Sequence edits in an antibody Fv modelled against a putative nucleotide hydrolase

The target was putative 2'-deoxynucleoside 5'-phosphate N-hydrolase 1, possibly a single domain of it. The site was a largely helical surface on which charged side chains lay beside hydrophobic ones.

Target sequence: MNFYFAGAIRGGRDDAEIYRNIIEFLQSRGTVLTEHVGDETLLQEEQSLSEKEIYARDMRWLEEADLLIAEVSTPSLGVGYELAVAEKLNIPCLCLFRNNKNNSLSAMIAGNSFFKVIVYTSLKEVEKYISHSLQKFFDSKSQINPFS

Starting Fv: VH: QVQLVESGGGVVRPGRSLRLSCAASGFTISSRSMNWVRQAPGKGLEWVAYIRASNGIKYYRDSVKGRFTISRDDSKNTLYLQMNSLRTEDTAVYYCARPLIPLPKSRQNPNDPEVWGLGTTVTVSS VL: DIVMTQSPLSLSVTPGEPASISCRSSQSLLGFLSSNVPDWYLQKPGHSPQLLIYLDTQRASGVPDRFSGSGSGTEYTLKISRVEAEDVGVYYCMQKNLGRLTFGQGTKLEIK

Predicted complex (target, then binder):
Amino acid sequence: MNFYFAGAIRGGRDDAEIYRNIIEFLQSRGTVLTEHVGDETLLQEEQSLSEKEIYARDMRWLEEADLLIAEVSTPSLGVGYELAVAEKLNIPCLCLFRNNKNNSLSAMIAGNSFFKVIVYTSLKEVEKYISHSLQKFFDSKSQINPFS
Amino acid sequence: QVQLVESGGGVVRPGRSLRLSCAASGFTISSRSMNWVRQAPGKGLEWVAYIRASNGIKYYRDSVKGRFTISRDDSKNTLYLQMNSLRTEDTAVYYCARPLIPLPKSRQNPNDPEVWGLGTTVTVSS
Amino acid sequence: DIVMTQSPLSLSVTPGEPASISCRSSQSLLGFLSSNVPDWYLQKPGHSPQLLIYLDTQRASGVPDRFSGSGSGTEYTLKISRVEAEDVGVYYCMQKNLGRLTFGQGTKLEIK
Repeated sequence: MNFYFAGAIRGGRDDAEIYRNIIEFLQSRGTVLTEHVGDETLLQEEQSLSEKEIYARDMRWLEEADLLIAEVSTPSLGVGYELAVAEKLNIPCLCLFRNNKNNSLSAMIAGNSFFKVIVYTSLKEVEKYISHSLQKFFDSKSQINPFS
Repeated sequence: QVQLVESGGGVVRPGRSLRLSCAASGFTISSRSMNWVRQAPGKGLEWVAYIRASNGIKYYRDSVKGRFTISRDDSKNTLYLQMNSLRTEDTAVYYCARPLIPLPKSRQNPNDPEVWGLGTTVTVSS
Repeated sequence: DIVMTQSPLSLSVTPGEPASISCRSSQSLLGFLSSNVPDWYLQKPGHSPQLLIYLDTQRASGVPDRFSGSGSGTEYTLKISRVEAEDVGVYYCMQKNLGRLTFGQGTKLEIK
């Protein structure tokens, strides 16, 4: 199982901790291609790559992803772009939005029925939802959108 | 050790069908995206078909679309290429290939390299 | 419908000398769902193709550091700093776009 995790790299310390916890949970279920999003050391190593190298790598990762999990509480142009690519590739997308953040989710994400949006207040809610969705995905032999 | 072995090639007349098989060992065929690539005698490489690991989405080169079907059978760990309405220009050695995925550092797995089979020969002649 | 054009189509090199193979795409693939960075393959005589370089610059496992890739836009280059006898074969560039692959026509490298 290959996961593509999308999150705002410049979302601050609180976001980085949340991303790391979601990524660690996903790593117990498979490979997280974008694990660096939750790891400051790996993010620093990425800074040595050109923009072209990063883009090419991430597009290759998206093509091999089974599922995309986006944390969308902090706005990010990169996350929005990755969601659009995933939709074109017909990769099921789960968008996680924190209930305790005083922000609204962009209509470009919230208004698109291809994306499943879950408002959450705890990581346990996220883990429970993903675990159930993964079971549906395995039971269908990866033939259905497990977030619908 | 990861290995791909093609079979099912042969000599057939135009308009006939063949099914090529690609038996995988050392990994689960449905866990990875797969390609069929062909090479006509004395010619270069030509991509034929692709199947994505996750949702099984398939792409074909235009000249084979509607005639060829890529598929896989997880119970036999085998990739297939069903070739219908064969033409003389389909004459080639057919390879199956598992593309490389750049993996994150925590998953640097030696079973991840790009792997090609040895090929199976299809000859379409009257 | 992207065409990858290689130059030269044939190359004869004295052992120990450098070699350079060019690959040009028919259009810039800059934009949504596109990558204009090629992979490079070597097909040795009587063998299946093997990946040398992926994502323009990254060497596949076991590929010597005398092989390097570079380029931008529509122009890409594979360089061999010192050609050895084992480098004989046909070199292909390949570009991937939305699961569709396009190979160049190949460059045959021979030893002088």

The complexes were computed, and every binding outcome was predicted from them rather than measured. Residues were numbered sequentially along each chain. Each step edited the incumbent, meaning the best design up to that point.

In the starting model, heavy-chain Ser33 hydrogen-bonded to target Glu64, and heavy-chain Arg52 to the backbone of target Glu63 and Leu89. Light-chain Asp39 formed a salt bridge with target Arg60, light-chain Leu55 rested on target Ala56, Arg57 and Arg60, and light-chain Phe32 and Leu33 covered target Val85 and Lys88.

Step 1. Light-chain K96H replaced a CDR-L3 lysine that grazed target Arg60 and Glu63. The variant was no different from the incumbent in predicted binding. The histidine lay against target Arg60 and hydrogen-bonded to Glu63, but heavy-chain Arg52 lost its bond to the Glu63 backbone, so gains and losses may have cancelled.

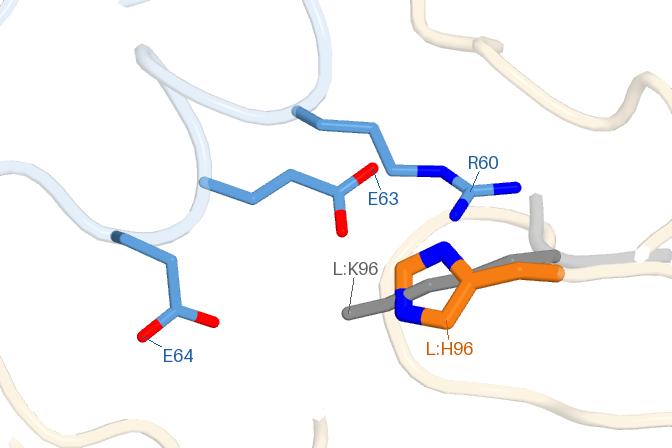
Light-chain K96H near target Arg60, Glu63 and Glu64, with the old side chain gray, the new one orange and target residues blue. Only one of the repeated predictions is pictured each time, with dashes for its possible hydrogen bonds; the text counts only contacts that most of the models share.

Step 2. Heavy-chain I57L, in CDR-H2, was paired with light-chain K96S. The isoleucine had brushed target Leu89 and Asn90, and the lysine target Arg60 and Glu63. Introduced into the incumbent, the pair produced no net change in predicted binding. Neither new residue kept a stable contact, suggesting that the original side chains contributed little here.

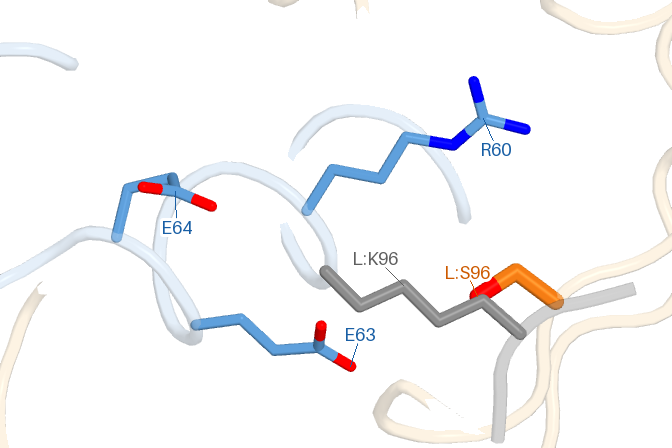
Light-chain K96S with target Arg60, Glu63 and Glu64.

Step 3. Light-chain S34P changed a CDR-L1 serine in marginal contact with target Tyr55. So edited, the Fv was expected to bind about as strongly. Proline settled against target Met59 and Val85, while light-chain Phe32 withdrew from target Tyr81 and Val85. The loop apparently traded hydrophobic contacts among its residues.

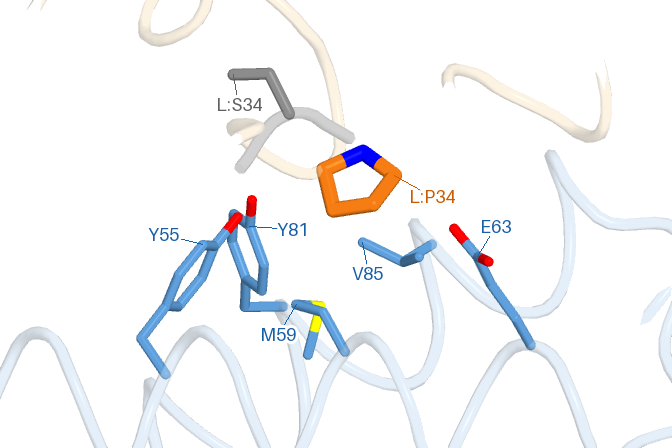
Light-chain S34P with target Tyr55, Met59, Tyr81 and Val85.

Step 4. Light-chain G31M added a side chain to a CDR-L1 glycine whose backbone hydrogen-bonded to target Tyr55. The prediction was that binding stayed essentially unchanged. Methionine found no lasting partner on the target, and the backbone bond seemed dispensable.

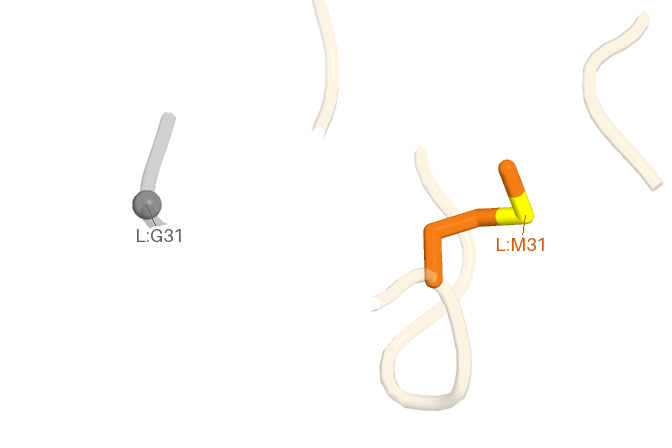
Light-chain G31M, with the old binder laid onto the new pose and no target residue close enough to draw.

Step 5. Heavy-chain K105H altered a CDR-H3 lysine that only just reached target Glu45. Against the incumbent, modelled binding was equivalent. Histidine remained just as peripheral, which probably explained the tolerance, although heavy-chain Ile101 lost its packing against target Glu64.

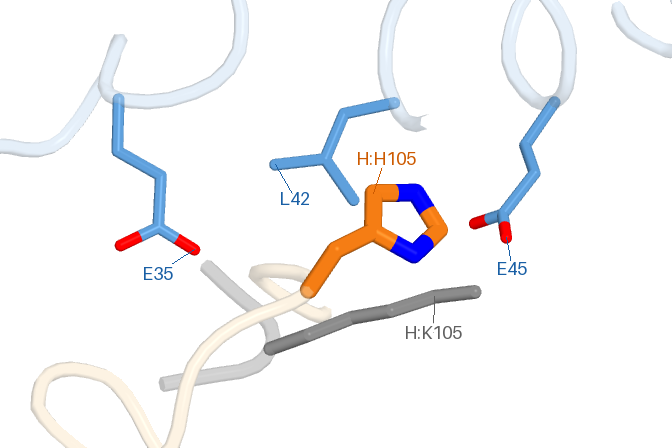
Heavy-chain K105H with target Glu35, Leu42 and Glu45.

Step 6. Heavy-chain N55Q, in CDR-H2, accompanied light-chain D39W, in CDR-L1. The asparagine had skirted target Leu89, Asn90, Ile91 and Ser142, and the aspartate had formed the salt bridge with target Arg60. The variant was predicted to be a far weaker binder than the incumbent and was discarded. It could not be placed reliably on the target, leaving its contacts unknown. Replacing a charged partner with a bulky indole was a plausible cause, but the edits were not tested separately.

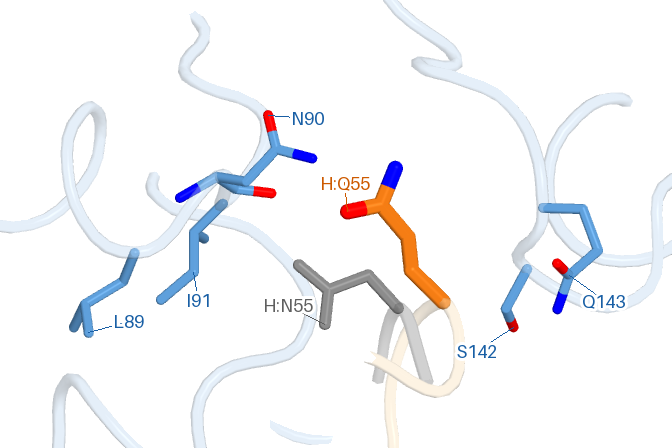
Heavy-chain N55Q laid onto the earlier design's pose, with target Leu89, Asn90, Ile91 and Ser142.

Step 7. Heavy-chain S54L enlarged a CDR-H2 serine lying against target Asp66. With this edit, the Fv was expected to bind just as strongly. Leucine contacted target Met1, Asp66 and Phe137, and its backbone hydrogen-bonded to Asp66. These added contacts did not explain the absence of a gain.

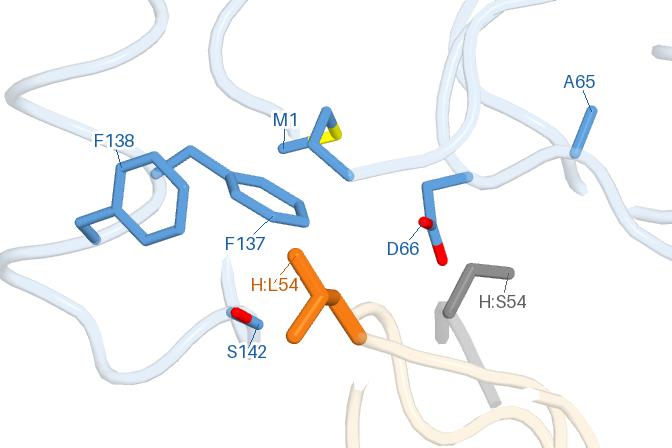
Heavy-chain S54L with target Met1, Asp66 and Phe137.

Step 8. Light-chain Q58F replaced a CDR-L2 glutamine that lightly touched target Glu53. The computation suggested no appreciable change in binding, so the starting design remained the incumbent. The ring leaned on target Leu49 and Glu53, a gain perhaps offset by light-chain Val37 leaving target Lys52.

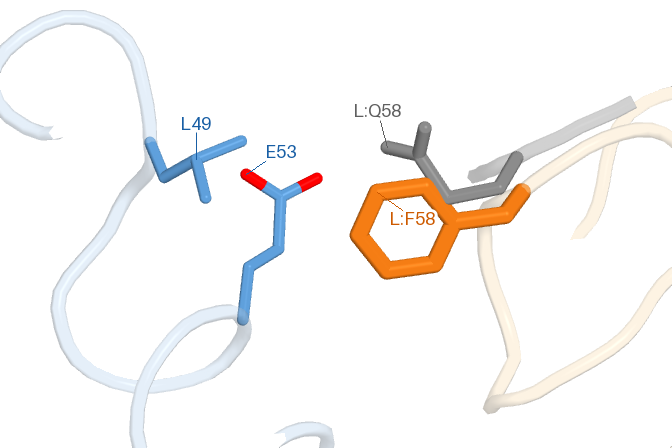
Light-chain Q58F with target Leu49 and Glu53.

Step 9. Light-chain D56N neutralized a CDR-L2 aspartate in glancing contact with target Lys52. Relative to the incumbent, predicted binding was stronger, and the edit was carried forward. Asparagine hydrogen-bonded to and packed against target Glu53, which light-chain Val37 also engaged. The amide probably relieved repulsion between carboxylates while supplying a hydrogen-bond donor of nearly the same size.

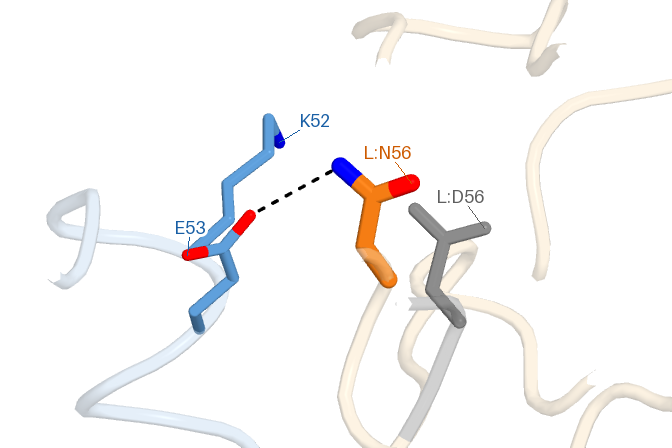
Light-chain D56N with target Lys52 and Glu53.

Step 10. Heavy-chain L103M, in CDR-H3, was combined with light-chain L98I, in CDR-L3. In the incumbent, the heavy-chain leucine grazed target Leu33 and Trp61, and the light-chain leucine target Glu63 and Leu89. The variant was a stronger predicted binder, and both edits were kept. Isoleucine packed against target Glu63, whereas methionine only brushed target Thr31 and Leu33. Heavy-chain Tyr50, Pro104 and Lys105 gained contacts with target Glu63, Thr31 and Glu35, respectively, though some packing elsewhere was lost. The loops may have seated better, but neither edit could be credited alone.

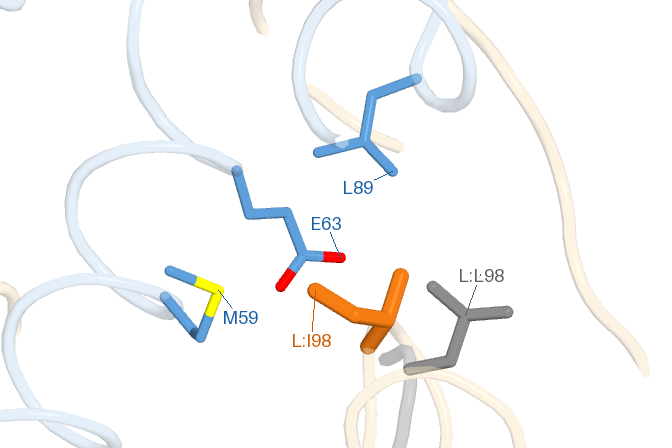
Light-chain L98I with target Met59, Glu63 and Leu89.

Step 11. Light-chain K96R exchanged the lysine at the fringe of target Arg60 and Glu63 for another basic residue. In the incumbent, it produced no net change in computed binding and was not retained. Arginine formed salt bridges with target Glu63 and Glu64 but also pressed against target Arg60, where like-charge repulsion may have cancelled the benefit.

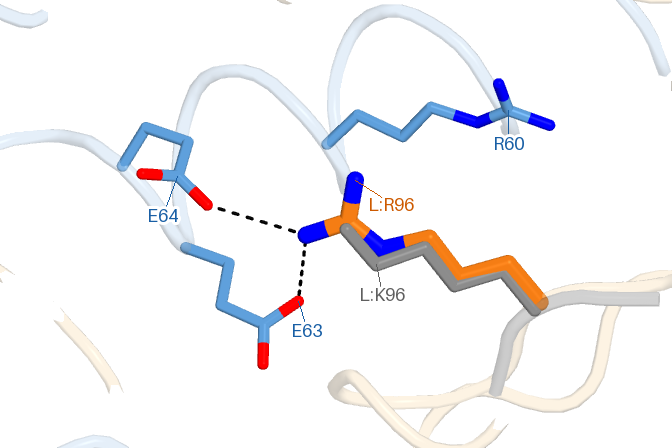
Light-chain K96R with target Arg60, Glu63 and Glu64.

Step 12. Light-chain F32I replaced a CDR-L1 ring that rested on target Lys88. The edited Fv was expected to bind about as strongly, and the incumbent stood. Isoleucine scarcely reached target Tyr55 and Lys88, implying that the aromatic contact mattered little in this background.

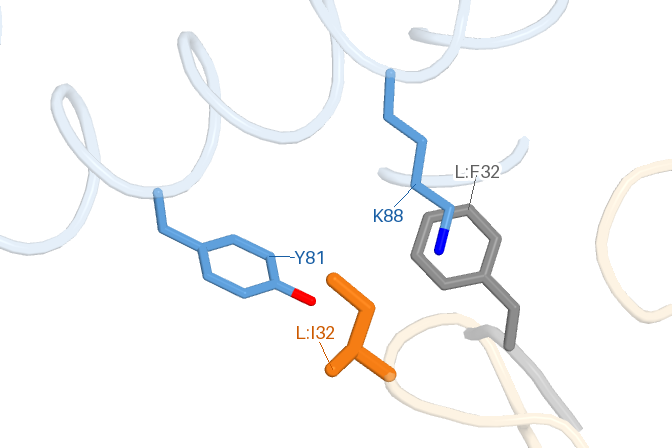
Light-chain F32I with target Tyr81 and Lys88, the old binder laid onto the new pose.

Step 13. Heavy-chain A53S added a hydroxyl to a CDR-H2 alanine that grazed target Glu64. The prediction was that this left binding unchanged, and the edit was dropped. Serine hydrogen-bonded to target Glu64, but heavy-chain Tyr50 lost its hydrogen bond and packing with target Glu63, apparently an even exchange.

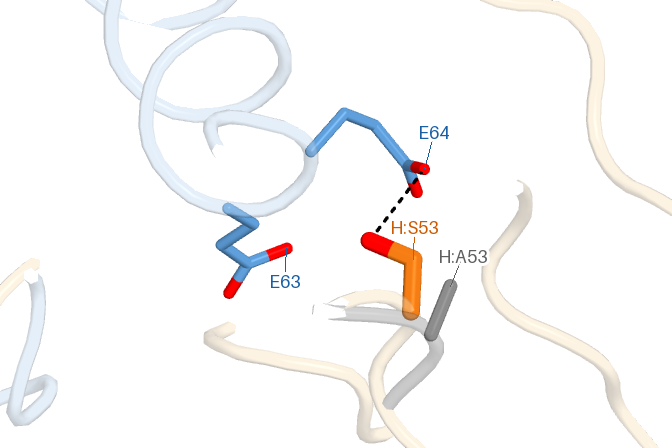
Heavy-chain A53S with target Glu63 and Glu64.

Step 14. Light-chain L33G removed a CDR-L1 side chain that lay against target Met59 and Val85. Compared with the incumbent, modelled binding was stronger, and the edit was adopted. Glycine made only faint contact with target Tyr55 and Met59, while light-chain Phe32 regained target Val85. Added room or backbone freedom may have let the neighbouring ring settle, although the contacts explained the gain only in part.

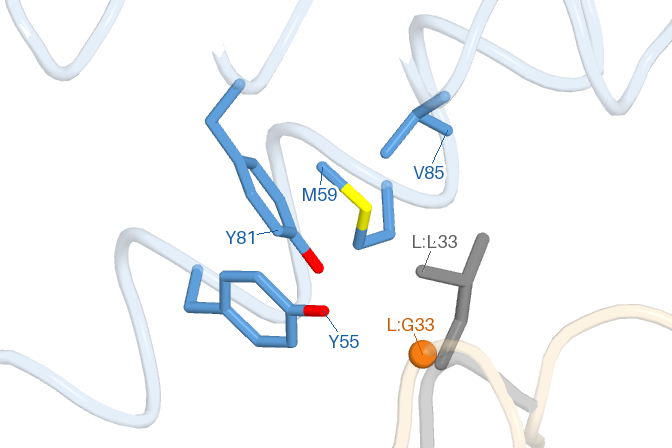
Light-chain L33G with target Tyr55, Met59, Tyr81 and Val85.

Step 15. Light-chain D39Y substituted the aspartate paired with target Arg60. The variant was a weaker predicted binder than the incumbent and was set aside. Tyrosine hardly met target Arg60, the salt bridge was gone, and light-chain Leu55 also lost its packing on that arginine. The aspartate probably both balanced the charge and positioned the side chain, a reading consistent with step 6.

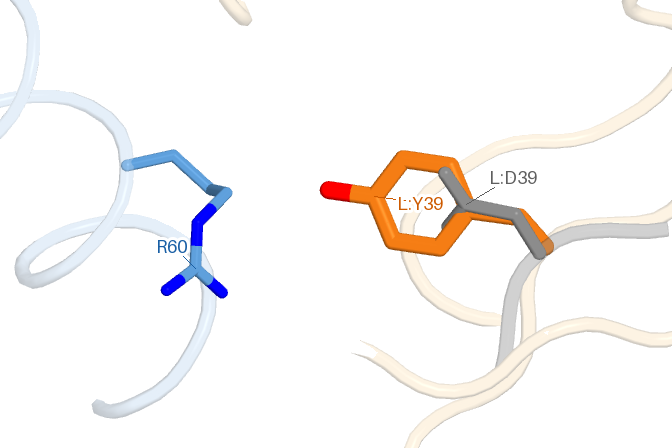
Light-chain D39Y with target Arg60.

Step 16. Heavy-chain A53P changed the CDR-H2 alanine at the edge of target Glu64. Introduced into the incumbent, it produced a gain in predicted binding and was retained. Proline packed against target Glu63 and Glu64. Heavy-chain Arg32 gained a salt bridge with target Glu64 and heavy-chain Ser54 a hydrogen bond to target Asp66, although heavy-chain Pro104 lost contacts. Unlike serine, proline may have stiffened the loop in a suitable shape while adding nonpolar surface.

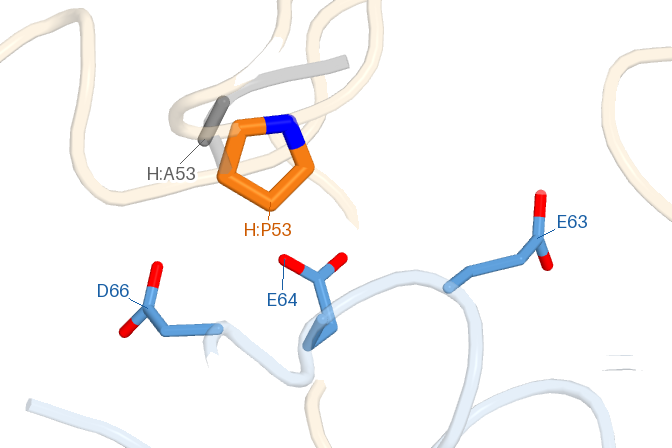
Heavy-chain A53P with target Glu63, Glu64 and Asp66.

Step 17. Light-chain L55W enlarged the CDR-L2 leucine seated on target Ala56, Arg57 and Arg60. So edited, the Fv was expected to bind less strongly, and the incumbent was kept. Tryptophan still contacted both target arginines but no longer Ala56, and heavy-chain Tyr50 and Pro53 lost their packing on target Glu63. The indole was probably too large for this spot and shifted the surrounding interface.

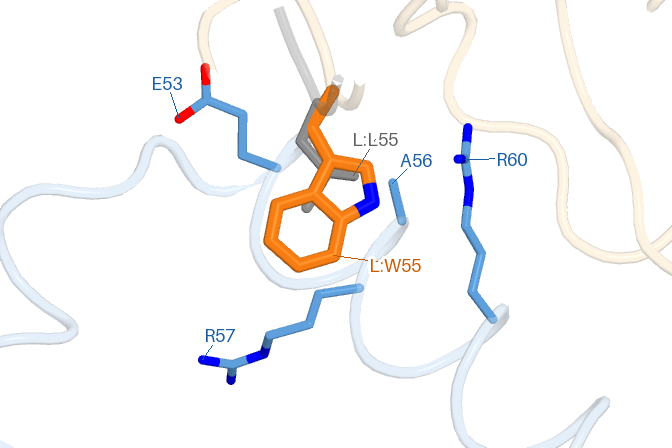
Light-chain L55W with target Glu53, Ala56, Arg57 and Arg60.

The best design was that of step 16, carrying heavy-chain A53P and L103M with light-chain L33G, D56N and L98I. It was predicted to bind far more strongly than the starting Fv, and its interface was modelled with confidence.

Final Fv: VH: QVQLVESGGGVVRPGRSLRLSCAASGFTISSRSMNWVRQAPGKGLEWVAYIRPSNGIKYYRDSVKGRFTISRDDSKNTLYLQMNSLRTEDTAVYYCARPLIPMPKSRQNPNDPEVWGLGTTVTVSS VL: DIVMTQSPLSLSVTPGEPASISCRSSQSLLGFGSSNVPDWYLQKPGHSPQLLIYLNTQRASGVPDRFSGSGSGTEYTLKISRVEAEDVGVYYCMQKNIGRLTFGQGTKLEIK

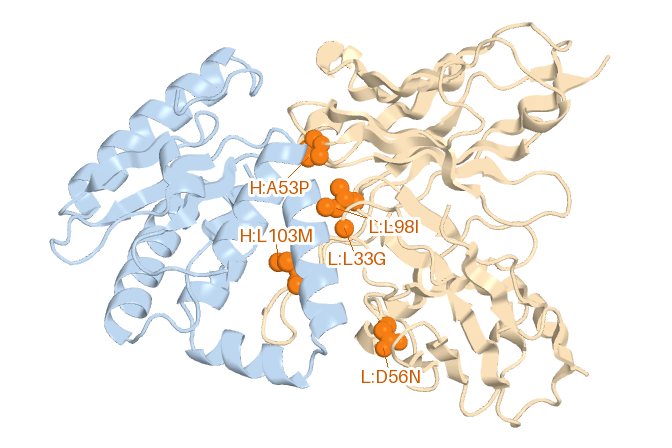
The whole final complex, with the target pale blue, the binder pale orange and side chains that differ from the start as orange spheres.

Overall, the predictions favored a binder that complemented the charged helix running from target Lys52 to Glu64. In the light chain, this meant a carboxylate at position 39 for target Arg60, a medium-sized aliphatic residue at 55 over target Ala56, and a neutral amide at 56 facing target Glu53. In the heavy chain, it meant proline at 53 against target Glu63 and Glu64. Heavy-chain Arg32, Ser33 and Tyr50 also engaged that acidic pair in the final model, although they were never edited.

Near target Val85, the predictions preferred glycine to leucine at light-chain position 33. Light-chain Ile98 and heavy-chain Met103 were favored as a pair, with their separate contributions unknown. Extra contacts at heavy-chain position 54 or light-chain positions 34, 58 and 96 brought no predicted benefit. The choices to avoid were an acid facing target Glu53 and bulky aromatic residues at light-chain positions 39 and 55, where they appeared to disrupt the interactions around target Arg60.